User: I'd like to learn what makes a nanobody better against one target, the transcription regulator TrmB N-terminal domain-containing protein from Pyrodictium sp. Here are the two sequences we start from.
Target: MSAILQDLIPSSDTGNSEQVRVDRLKCMLKCIFGLSEEEAFVLAYFVLNSEKATVKEISTKIGRNPEVVRRALRKLYAKGLVDRQSYPLRRGGRAYIYSPKPGLVEALTRMCKEINRTLSSVWKVKVC
Starting nanobody: QVQLVESGGGSVQAGGSLRLSCAASGSISSILFVGWYRQAPGKQRELVAAIFISGITVYADFVKGRFTISRDNAKNTVYLQMNSLKPEDTAVYYCKAFTFNGENLAESENYWGQGTQVTVSS

Folding the sequences together gives this model.
Amino acid sequence: MSAILQDLIPSSDTGNSEQVRVDRLKCMLKCIFGLSEEEAFVLAYFVLNSEKATVKEISTKIGRNPEVVRRALRKLYAKGLVDRQSYPLRRGGRAYIYSPKPGLVEALTRMCKEINRTLSSVWKVKVC
Amino acid sequence: QVQLVESGGGSVQAGGSLRLSCAASGSISSILFVGWYRQAPGKQRELVAAIFISGITVYADFVKGRFTISRDNAKNTVYLQMNSLKPEDTAVYYCKAFTFNGENLAESENYWGQGTQVTVSS
């Protein structure tokens, strides 16, 4: 995880710091980008992991129904936030493997910096 | 390449109204947030209002309900309706937008408009 993304996640010694980081990132994606809960959850997975994944792998990791994850991934793909590649299934047919779009973390980091800069003139509280 | 074009400035009497527009064009998937800023002679540029793609709005304290920021996502355009204008509102008004380019995330950046003059006579 880049040092810039670590600034978005508060330091905590509660023993559940990864879940806090996921929740904070998810909230940022929902509140600022206007993503749905499920779109934000799936995208947060990629920001934190940066690896290719199938619908099943993401569904298992984040604890969401595969059909919900598939729909979120289609929307994220349409928005240019993830890439996908088709591959043949062992027993026929094709499926997609998804990956974060190159430069995603850097773009989110720039956005977060600008939001904080914009809001600091009217609020004393960091938002991202 | 992204361009922001401001319009709607001009001269009005105190108590009057103006509507500023900021239209974005170029390689843009969406406008994530827009801020209107102003700069009077000899002063620092200051935030007037901002609107996010989520619909959240923020206003500087001096606005006090006189201005309304809104957006039309289909036209990639953001508006600032300015009512009850005061001579103190005289300034060059700039829009600043953070745009998202889903085809090239490196071009997801801040852009500034050229500015539009607002002059309010007493």
How does the starting design sit?

Advisor: It lies against the target's helices and the loops beside them. In CDR1, the binder's Leu32 rests on target Phe33 and Met111, while Phe33 of the binder meets Glu114 and Ile115. In CDR2, Phe52 covers Ile115 and Leu119, Ile53 meets Phe33, Val58 reaches Leu119, Val122 and Trp123, and the Ser54 side chain hydrogen-bonds to the backbone of Cys31. In CDR3, Lys96 and Asn110 both engage Glu114, Glu109 pairs with Arg110, and Phe98, Phe100 and Leu105 add nonpolar contact. Everything here, structures and effects alike, is what a structure prediction model expects; none of it was measured, and real binding may differ.

User: Start with a triple variant: isoleucine in place of Val58 in CDR2, plus arginine in place of Gly102 and alanine in place of Glu103 in CDR3. Does it enhance binding?

Advisor: No, binding is predicted to be essentially unaltered, so the working design stays as it is. Ile58 keeps its contact with target Leu119 but loses Val122 and Trp123. Arg102 and Ala103 touch the target as lightly as the residues they replace. Arg102 sits near Lys79 and Lys101, and like charges there probably offer little to gain.

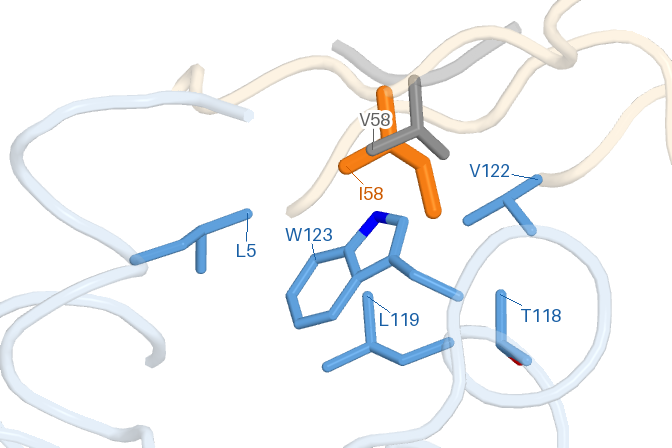
Isoleucine in place of Val58, with the old side chain gray, the new one orange, and target Leu5, Thr118, Leu119, Val122 and Trp123 blue. These views use one predicted model apiece and draw its polar contacts as dashes; the text goes by what most predictions agree on, which may be fewer bonds.

User: Next, serine in place of Ala106 in CDR3. Where does that variant land relative to the working design?

Advisor: On par, by the model's estimate, and the working design is kept. Ala106 only grazes target Arg110, and Ser106 does the same. A small side chain replaces another small one at a light contact, which probably explains the lack of effect.

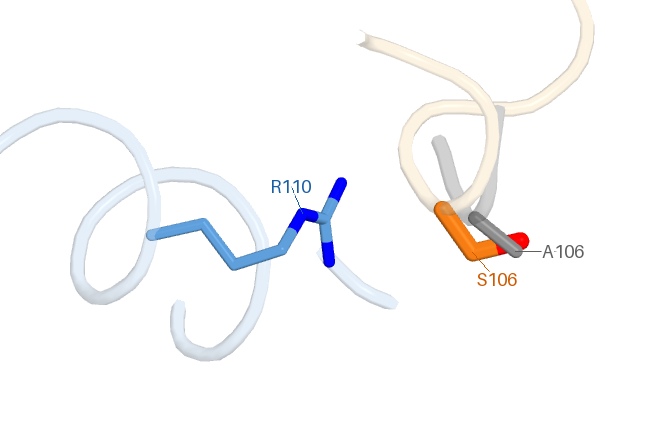
Serine in place of Ala106, shown beside target Arg110.

User: What about two CDR3 substitutions together, leucine in place of Phe98 and leucine in place of Glu109? Is binding preserved, improved or reduced?

Advisor: Preserved, according to the prediction, with no change to the working design. Leu98 still covers target Met111 but gives up Arg110. Leu109 loses Glu109's salt bridge with Arg110 and finds no steady partner. The pair suggests that this salt bridge isn't indispensable, though one substitution could be masking the other.

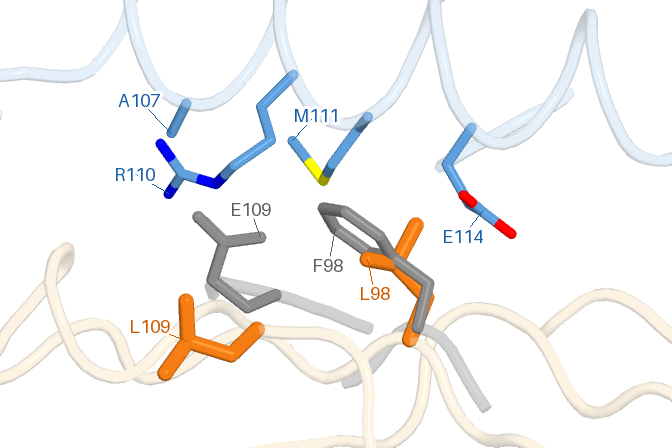
Leucine in place of Phe98 and of Glu109, with target Ala107, Arg110, Met111 and Glu114.

User: Now phenylalanine in place of Ile53 in CDR2, with glutamine in place of Phe100 in CDR3. Is complex formation favoured or disfavoured?

Advisor: Disfavoured, in the model's view, so the working design stands. Ile53 rests against target Phe33, whereas Phe53 only brushes Ile32. Phe100 covers Leu81, and Gln100 has no steady contact. A polar glutamine is probably a poor replacement beside leucine, but the two substitutions can't be judged separately.

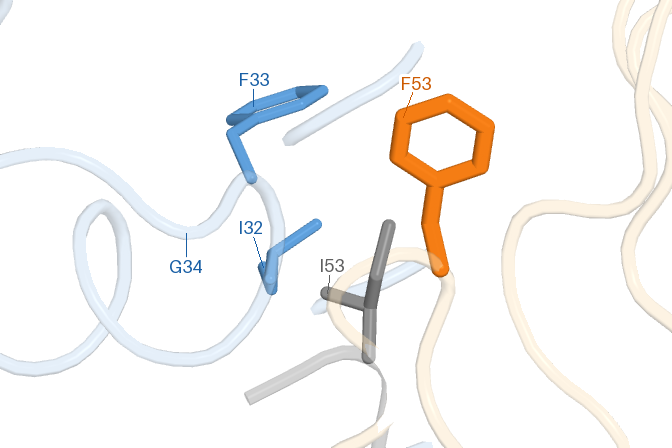
Phenylalanine in place of Ile53, near target Ile32, Phe33 and Gly34.

User: Try aspartate in place of Phe52 in CDR2 and phenylalanine in place of Ser108 in CDR3. Does this variant enhance binding?

Advisor: No, it is predicted to reduce binding, and the working design remains. Phe52 covers target Ile115 and Leu119; Asp52 instead forms a salt bridge with Arg24. Ser108 gives up a backbone hydrogen bond to Arg110, and Phe108 lies on Ala107 and Met111. The whole binder shifts as well. Putting a charge where an aromatic ring met nonpolar residues is a likely part of the problem, though Phe108 may share the blame.

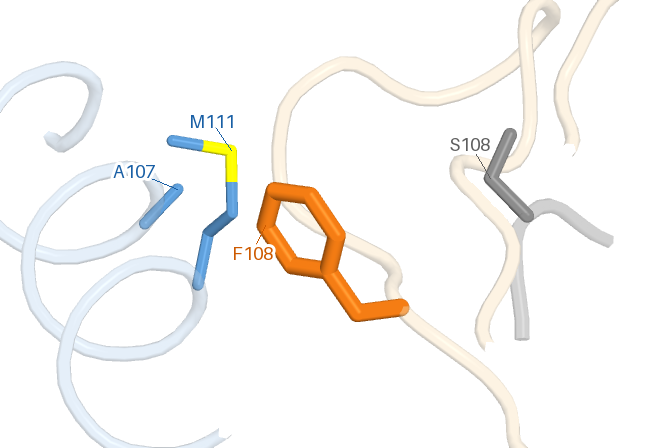
Phenylalanine in place of Ser108, with the old binder laid onto the new pose and target Ala107 and Met111 drawn.

User: Then tryptophan in place of Leu32 in CDR1, with leucine in place of Phe52 in CDR2. Where does that land?

Advisor: Above the working design, as modelled, so it becomes the new working design. Trp32 keeps Leu32's contacts with target Phe33 and Met111 and adds Leu81 and Ala107. Leu52 holds on to Ile115 but loses Leu119. The wider aromatic surface at 32 may help, but the substitutions arrived together and neither can claim the gain.

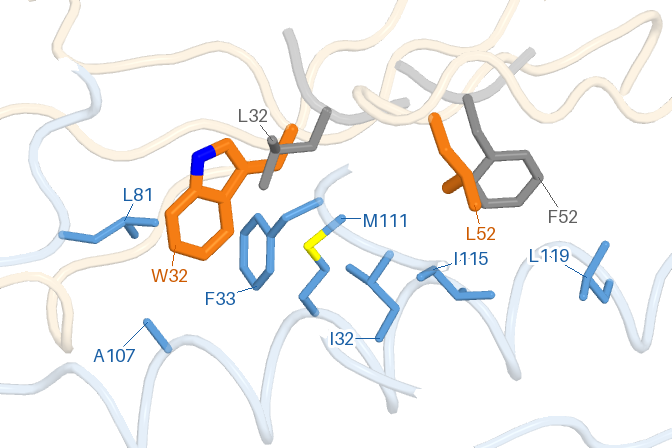
Tryptophan in place of Leu32 and leucine in place of Phe52, with target Ile32, Phe33, Leu81, Ala107, Met111, Ile115 and Leu119.

User: With Trp32 and Leu52 in place, revisit serine in place of Ala106. Is binding preserved, improved or reduced?

Advisor: Reduced, the model predicts, so the working design is unchanged. In this background Ala106 lies against target Glu106 and its backbone hydrogen-bonds to Arg110. Ser106 has only faint contacts with either. The same swap was neutral in the starting design, where Ala106 had less to lose; that difference probably matters.

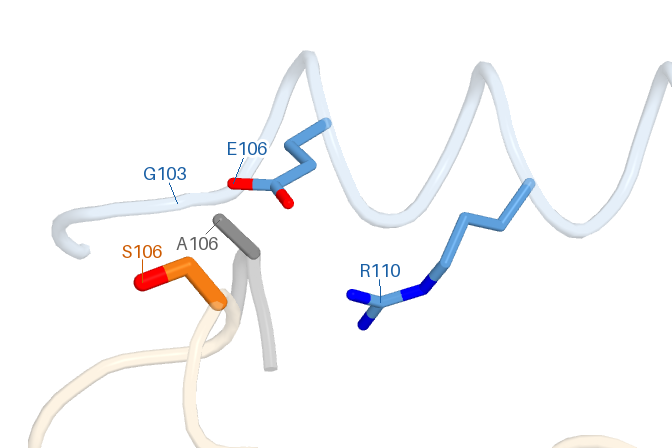
Serine in place of Ala106 in the newer background, with target Gly103, Glu106 and Arg110.

User: How about threonine in place of Ser54 in CDR2? Is complex formation favoured or disfavoured?

Advisor: Disfavoured, by prediction, and the working design keeps Ser54. The serine side chain hydrogen-bonds to the backbone of target Cys31. Thr54 still touches Cys31, but that bond is gone. Threonine also carries a hydroxyl, so its extra methyl group is the likelier obstacle.

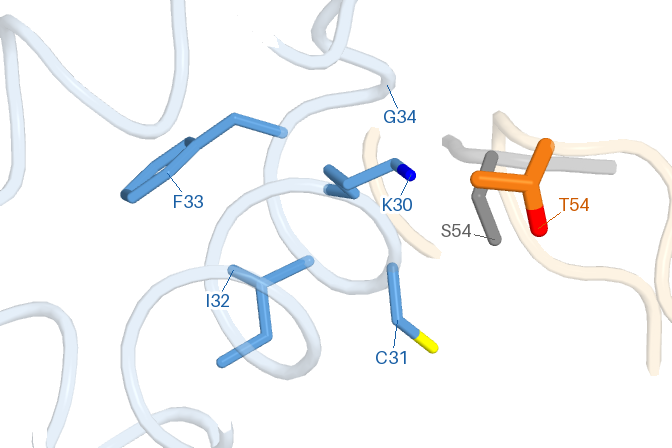
Threonine in place of Ser54, with target Lys30, Cys31, Ile32, Phe33 and Gly34.

User: Next, phenylalanine in place of Trp32 in CDR1 and lysine in place of Gly102 in CDR3. Does this enhance binding?

Advisor: No, it is expected to reduce binding, and Trp32 and Gly102 stay. Phe32 meets target Ile32, Phe33, Met111 and Ile115 but no longer reaches Leu81 or Ala107. Lys102 gains a backbone hydrogen bond to Lys101. The smaller ring's shorter reach could explain the loss, but this pair alone can't settle it.

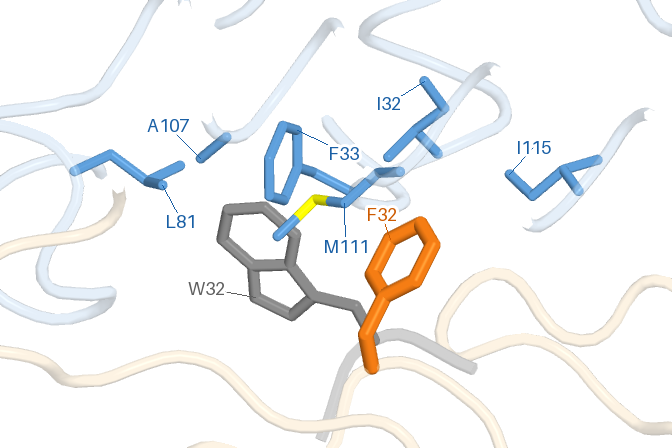
Phenylalanine in place of Trp32, with target Ile32, Phe33, Leu81, Ala107, Met111 and Ile115.

User: What of tryptophan in place of Leu105 in CDR3? Where does it land?

Advisor: Below the working design, on the model's ranking, so Leu105 is kept. Leu105 nestles among target Lys101, Gly103 and Leu104, and its backbone hydrogen-bonds to that of Pro102. Trp105 trades Gly103 for Leu81 and Ala107, and its backbone bonds to Arg110 instead. The contacts look no poorer, so they don't explain the drop; excess bulk is one possibility.

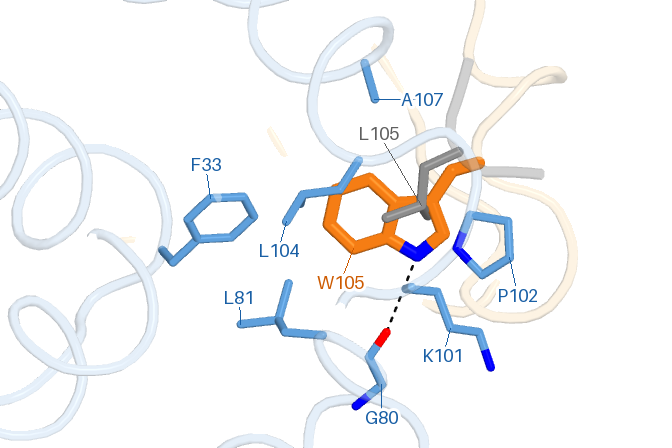
Tryptophan in place of Leu105, with target Phe33, Gly80, Leu81, Lys101, Pro102, Leu104 and Ala107.

User: Now three neighbouring CDR1 substitutions: phenylalanine in place of Trp32, leucine in place of Phe33 and alanine in place of Val34. Is binding preserved, improved or reduced?

Advisor: Improved, the prediction says, and this variant becomes the working design. Phe32 covers target Phe33, Met111 and Ile115, giving up Leu81 and Ala107. Leu33 keeps Phe33's contacts with Glu114 and Thr118 and adds Ile115. Position 34 has no steady target contact before or after. The new nonpolar contacts with Ile115 may contribute, but the three changes can't be separated.

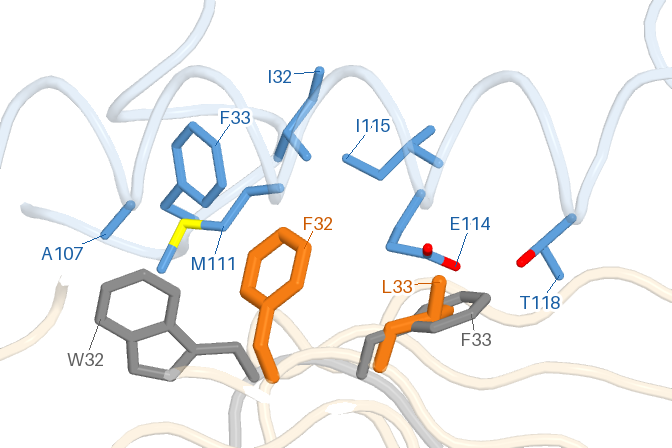
Phenylalanine in place of Trp32 and leucine in place of Phe33, with target Ile32, Phe33, Ala107, Met111, Glu114, Ile115 and Thr118.

User: In CDR3, consider lysine in place of Ala106 with glycine in place of Ser108. Is complex formation favoured or disfavoured?

Advisor: Disfavoured, as computed, so the working design stays. Ala106 loses its backbone hydrogen bond to target Arg110; Lys106 lies on Gly103 and Glu106 instead. Gly108 gains a backbone hydrogen bond to Arg110. Meanwhile, the binder's Lys96 loses its salt bridge with Glu114, a plausible cost, though which substitution causes it is unclear.

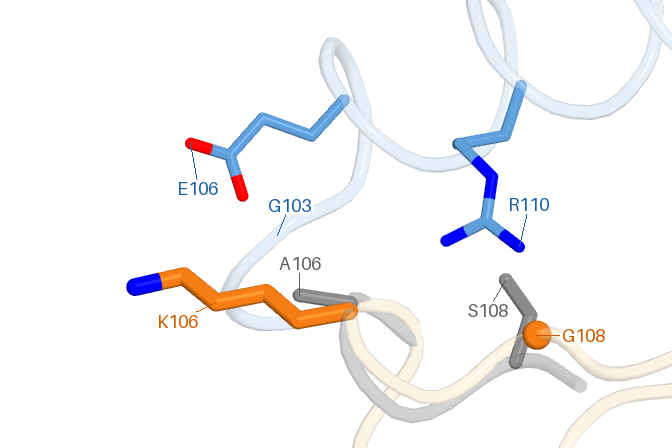
Lysine in place of Ala106 and glycine in place of Ser108, with target Gly103, Glu106 and Arg110.

User: And phenylalanine in place of Lys96 with methionine in place of Ala106, both in CDR3? Does it enhance binding?

Advisor: No, the model expects weaker binding, and both original residues are kept. Lys96 pairs with target Glu114, though it also sits near the like-charged Arg117. Phe96 can't make that salt bridge and touches Thr118 instead. Met106 covers Gly103 and Glu106 but loses Ala106's backbone hydrogen bond to Arg110. Losing the opposite charge facing Glu114 probably hurts, with Met106 as a possible accomplice.

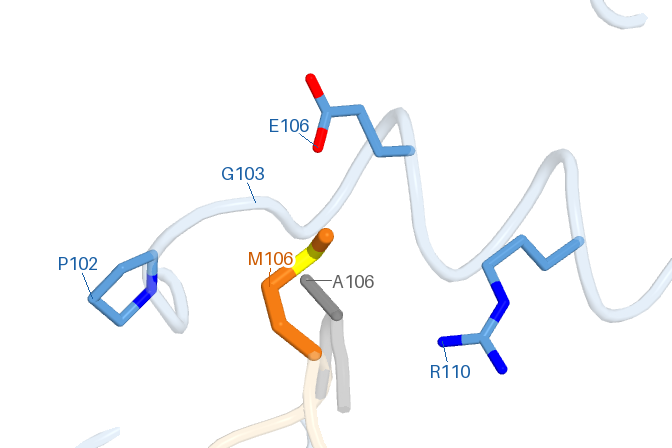
Methionine in place of Ala106, with target Pro102, Gly103, Glu106 and Arg110.

User: Try methionine in place of Phe98 and leucine in place of Phe100, again in CDR3. Where does that variant land?

Advisor: On par, by prediction, and the working design doesn't change. Met98 keeps Phe98's contacts with target Arg110, Met111 and Glu114, and Leu100 still meets Met111, as Phe100 does. One nonpolar side chain replaces another at each position, which probably accounts for the even result.

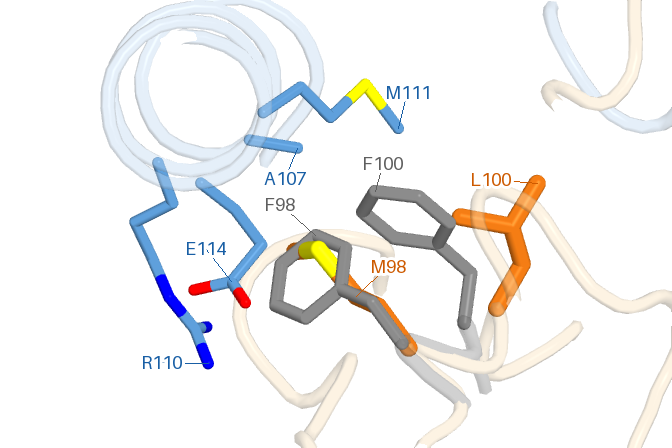
Methionine in place of Phe98 and leucine in place of Phe100, with target Ala107, Arg110, Met111 and Glu114.

User: Here is a spread-out triple: alanine in place of Leu33 in CDR1, asparagine in place of Tyr59 in CDR2, and tyrosine in place of Asn110 in CDR3. Is binding preserved, improved or reduced?

Advisor: Reduced, and by a large margin in the prediction, so the working design stands. Leu33 covers target Glu114, Ile115 and Thr118; Ala33 has no steady contact. Asn59 loses a faint touch on Val122. Tyr110 still lies against Glu114 but lacks Asn110's hydrogen bond. The shortened side chain at 33 probably costs nonpolar contact, but the blame can't be divided.

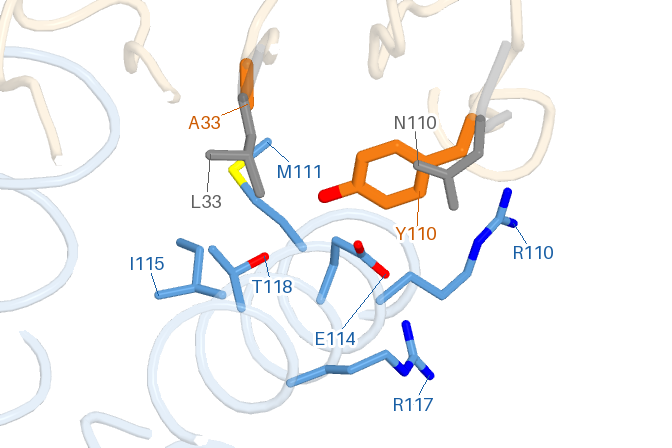
Tyrosine in place of Asn110 and alanine in place of Leu33, with target Arg110, Met111, Glu114, Ile115, Arg117 and Thr118.

User: Take lysine in place of Gly102 by itself. Is complex formation favoured or disfavoured?

Advisor: Neither; formation is predicted to be about the same, and Gly102 stays. Both residues make a backbone hydrogen bond to target Lys101. Lys102 adds a side-chain hydrogen bond to the backbone of Ala78 and contact with Lys79. Lying beside another positive charge may cancel that benefit.

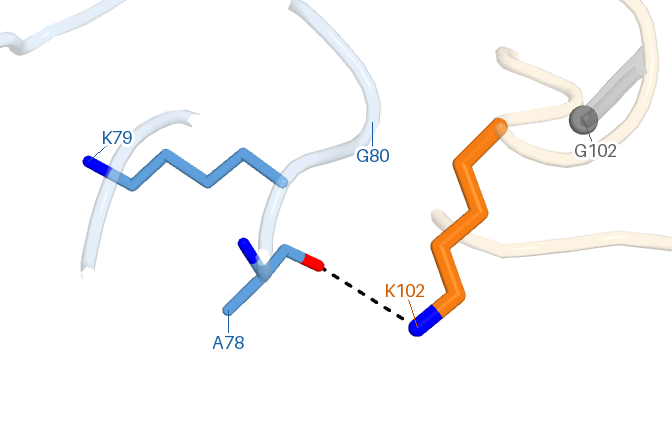
Lysine in place of Gly102, with target Ala78, Lys79 and Gly80.

User: Back in CDR1, what about tyrosine in place of Phe32? Does it enhance binding?

Advisor: Yes, it is predicted to enhance binding, and Tyr32 joins the working design. The ring still covers target Phe33 and Met111, though it loses Ile115. Elsewhere, the binder's Ile56 now meets Cys31 and Ala106 meets Glu106. The new hydroxyl has no listed hydrogen bond to the target, so the contacts don't clearly explain the gain.

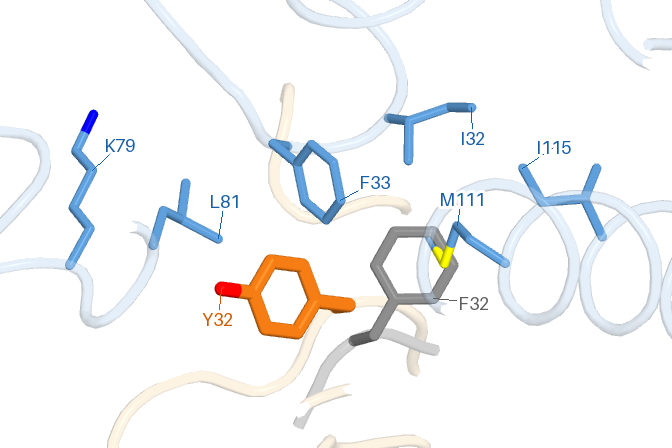
Tyrosine in place of Phe32, with target Ile32, Phe33, Lys79, Leu81, Met111 and Ile115.

User: Finally, valine in place of Ile56 in CDR2 with tyrosine in place of Asn110 in CDR3. Where does that land?

Advisor: Far below the working design, the model predicts, so neither is adopted. Ile56 rests on target Cys31, and the shorter Val56 only grazes it. Tyr110 keeps the hydrogen bond to Glu114 and adds contact there. Those changes don't explain so large a drop; Tyr110's bulk is a suspect, not a proven cause.

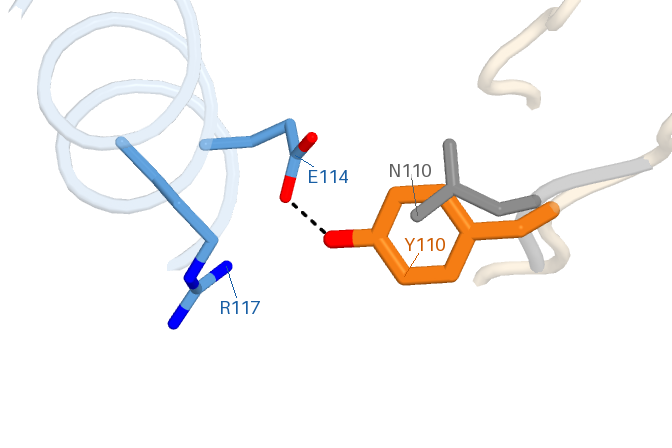
Tyrosine in place of Asn110, with target Glu114 and Arg117.

User: So which design is the overall best?

Advisor: The one with Tyr32, Leu33, Ala34 and Leu52. It is predicted to be far better than the starting design.
Final nanobody: QVQLVESGGGSVQAGGSLRLSCAASGSISSIYLAGWYRQAPGKQRELVAAILISGITVYADFVKGRFTISRDNAKNTVYLQMNSLKPEDTAVYYCKAFTFNGENLAESENYWGQGTQVTVSS

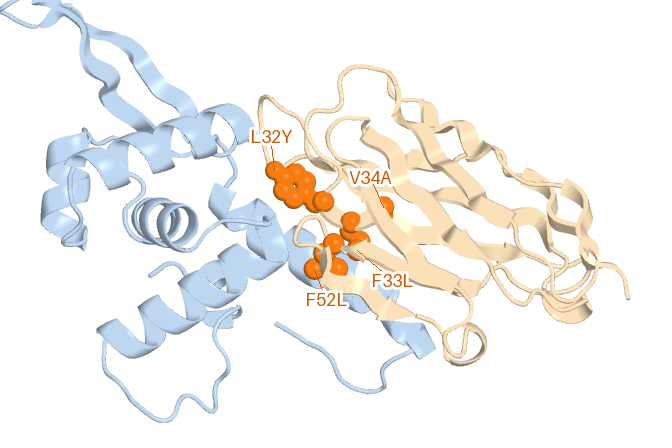
The whole final complex, with the target pale blue, the binder pale orange, and the side chains that differ from the start as orange spheres.

User: What does this target want from a binder, then?

Advisor: The predictions favor a nonpolar core with a few well-placed polar contacts. At position 32, an aromatic ring over target Phe33 and Met111 looks best, and tyrosine beats phenylalanine in the one direct comparison. Leucine suits 33, against Glu114, Ile115 and Thr118, and 52, against Ile115, though both arrived in combinations. Avoid shrinking 33 to alanine or charging 52, with the same caveat.

Keep Ser54 for its bond to the Cys31 backbone; threonine alone is predicted to be worse. Isoleucine at 53 and 56 appears sensible beside Phe33 and Cys31, though their replacements were only tried in pairs.

In CDR3, keep a positive charge at 96 facing Glu114, and asparagine at 110: both variants with tyrosine there fall far behind, each with other changes present. Leucine at 105 is favored over tryptophan. Alanine suits 106 in the improved designs, where serine alone does worse and the larger lysine and methionine appear only in losing pairs. Positions 98 and 100 seem to tolerate other nonpolar side chains, but glutamine at 100 is a risk. Position 102 is forgiving, so it offers little to gain.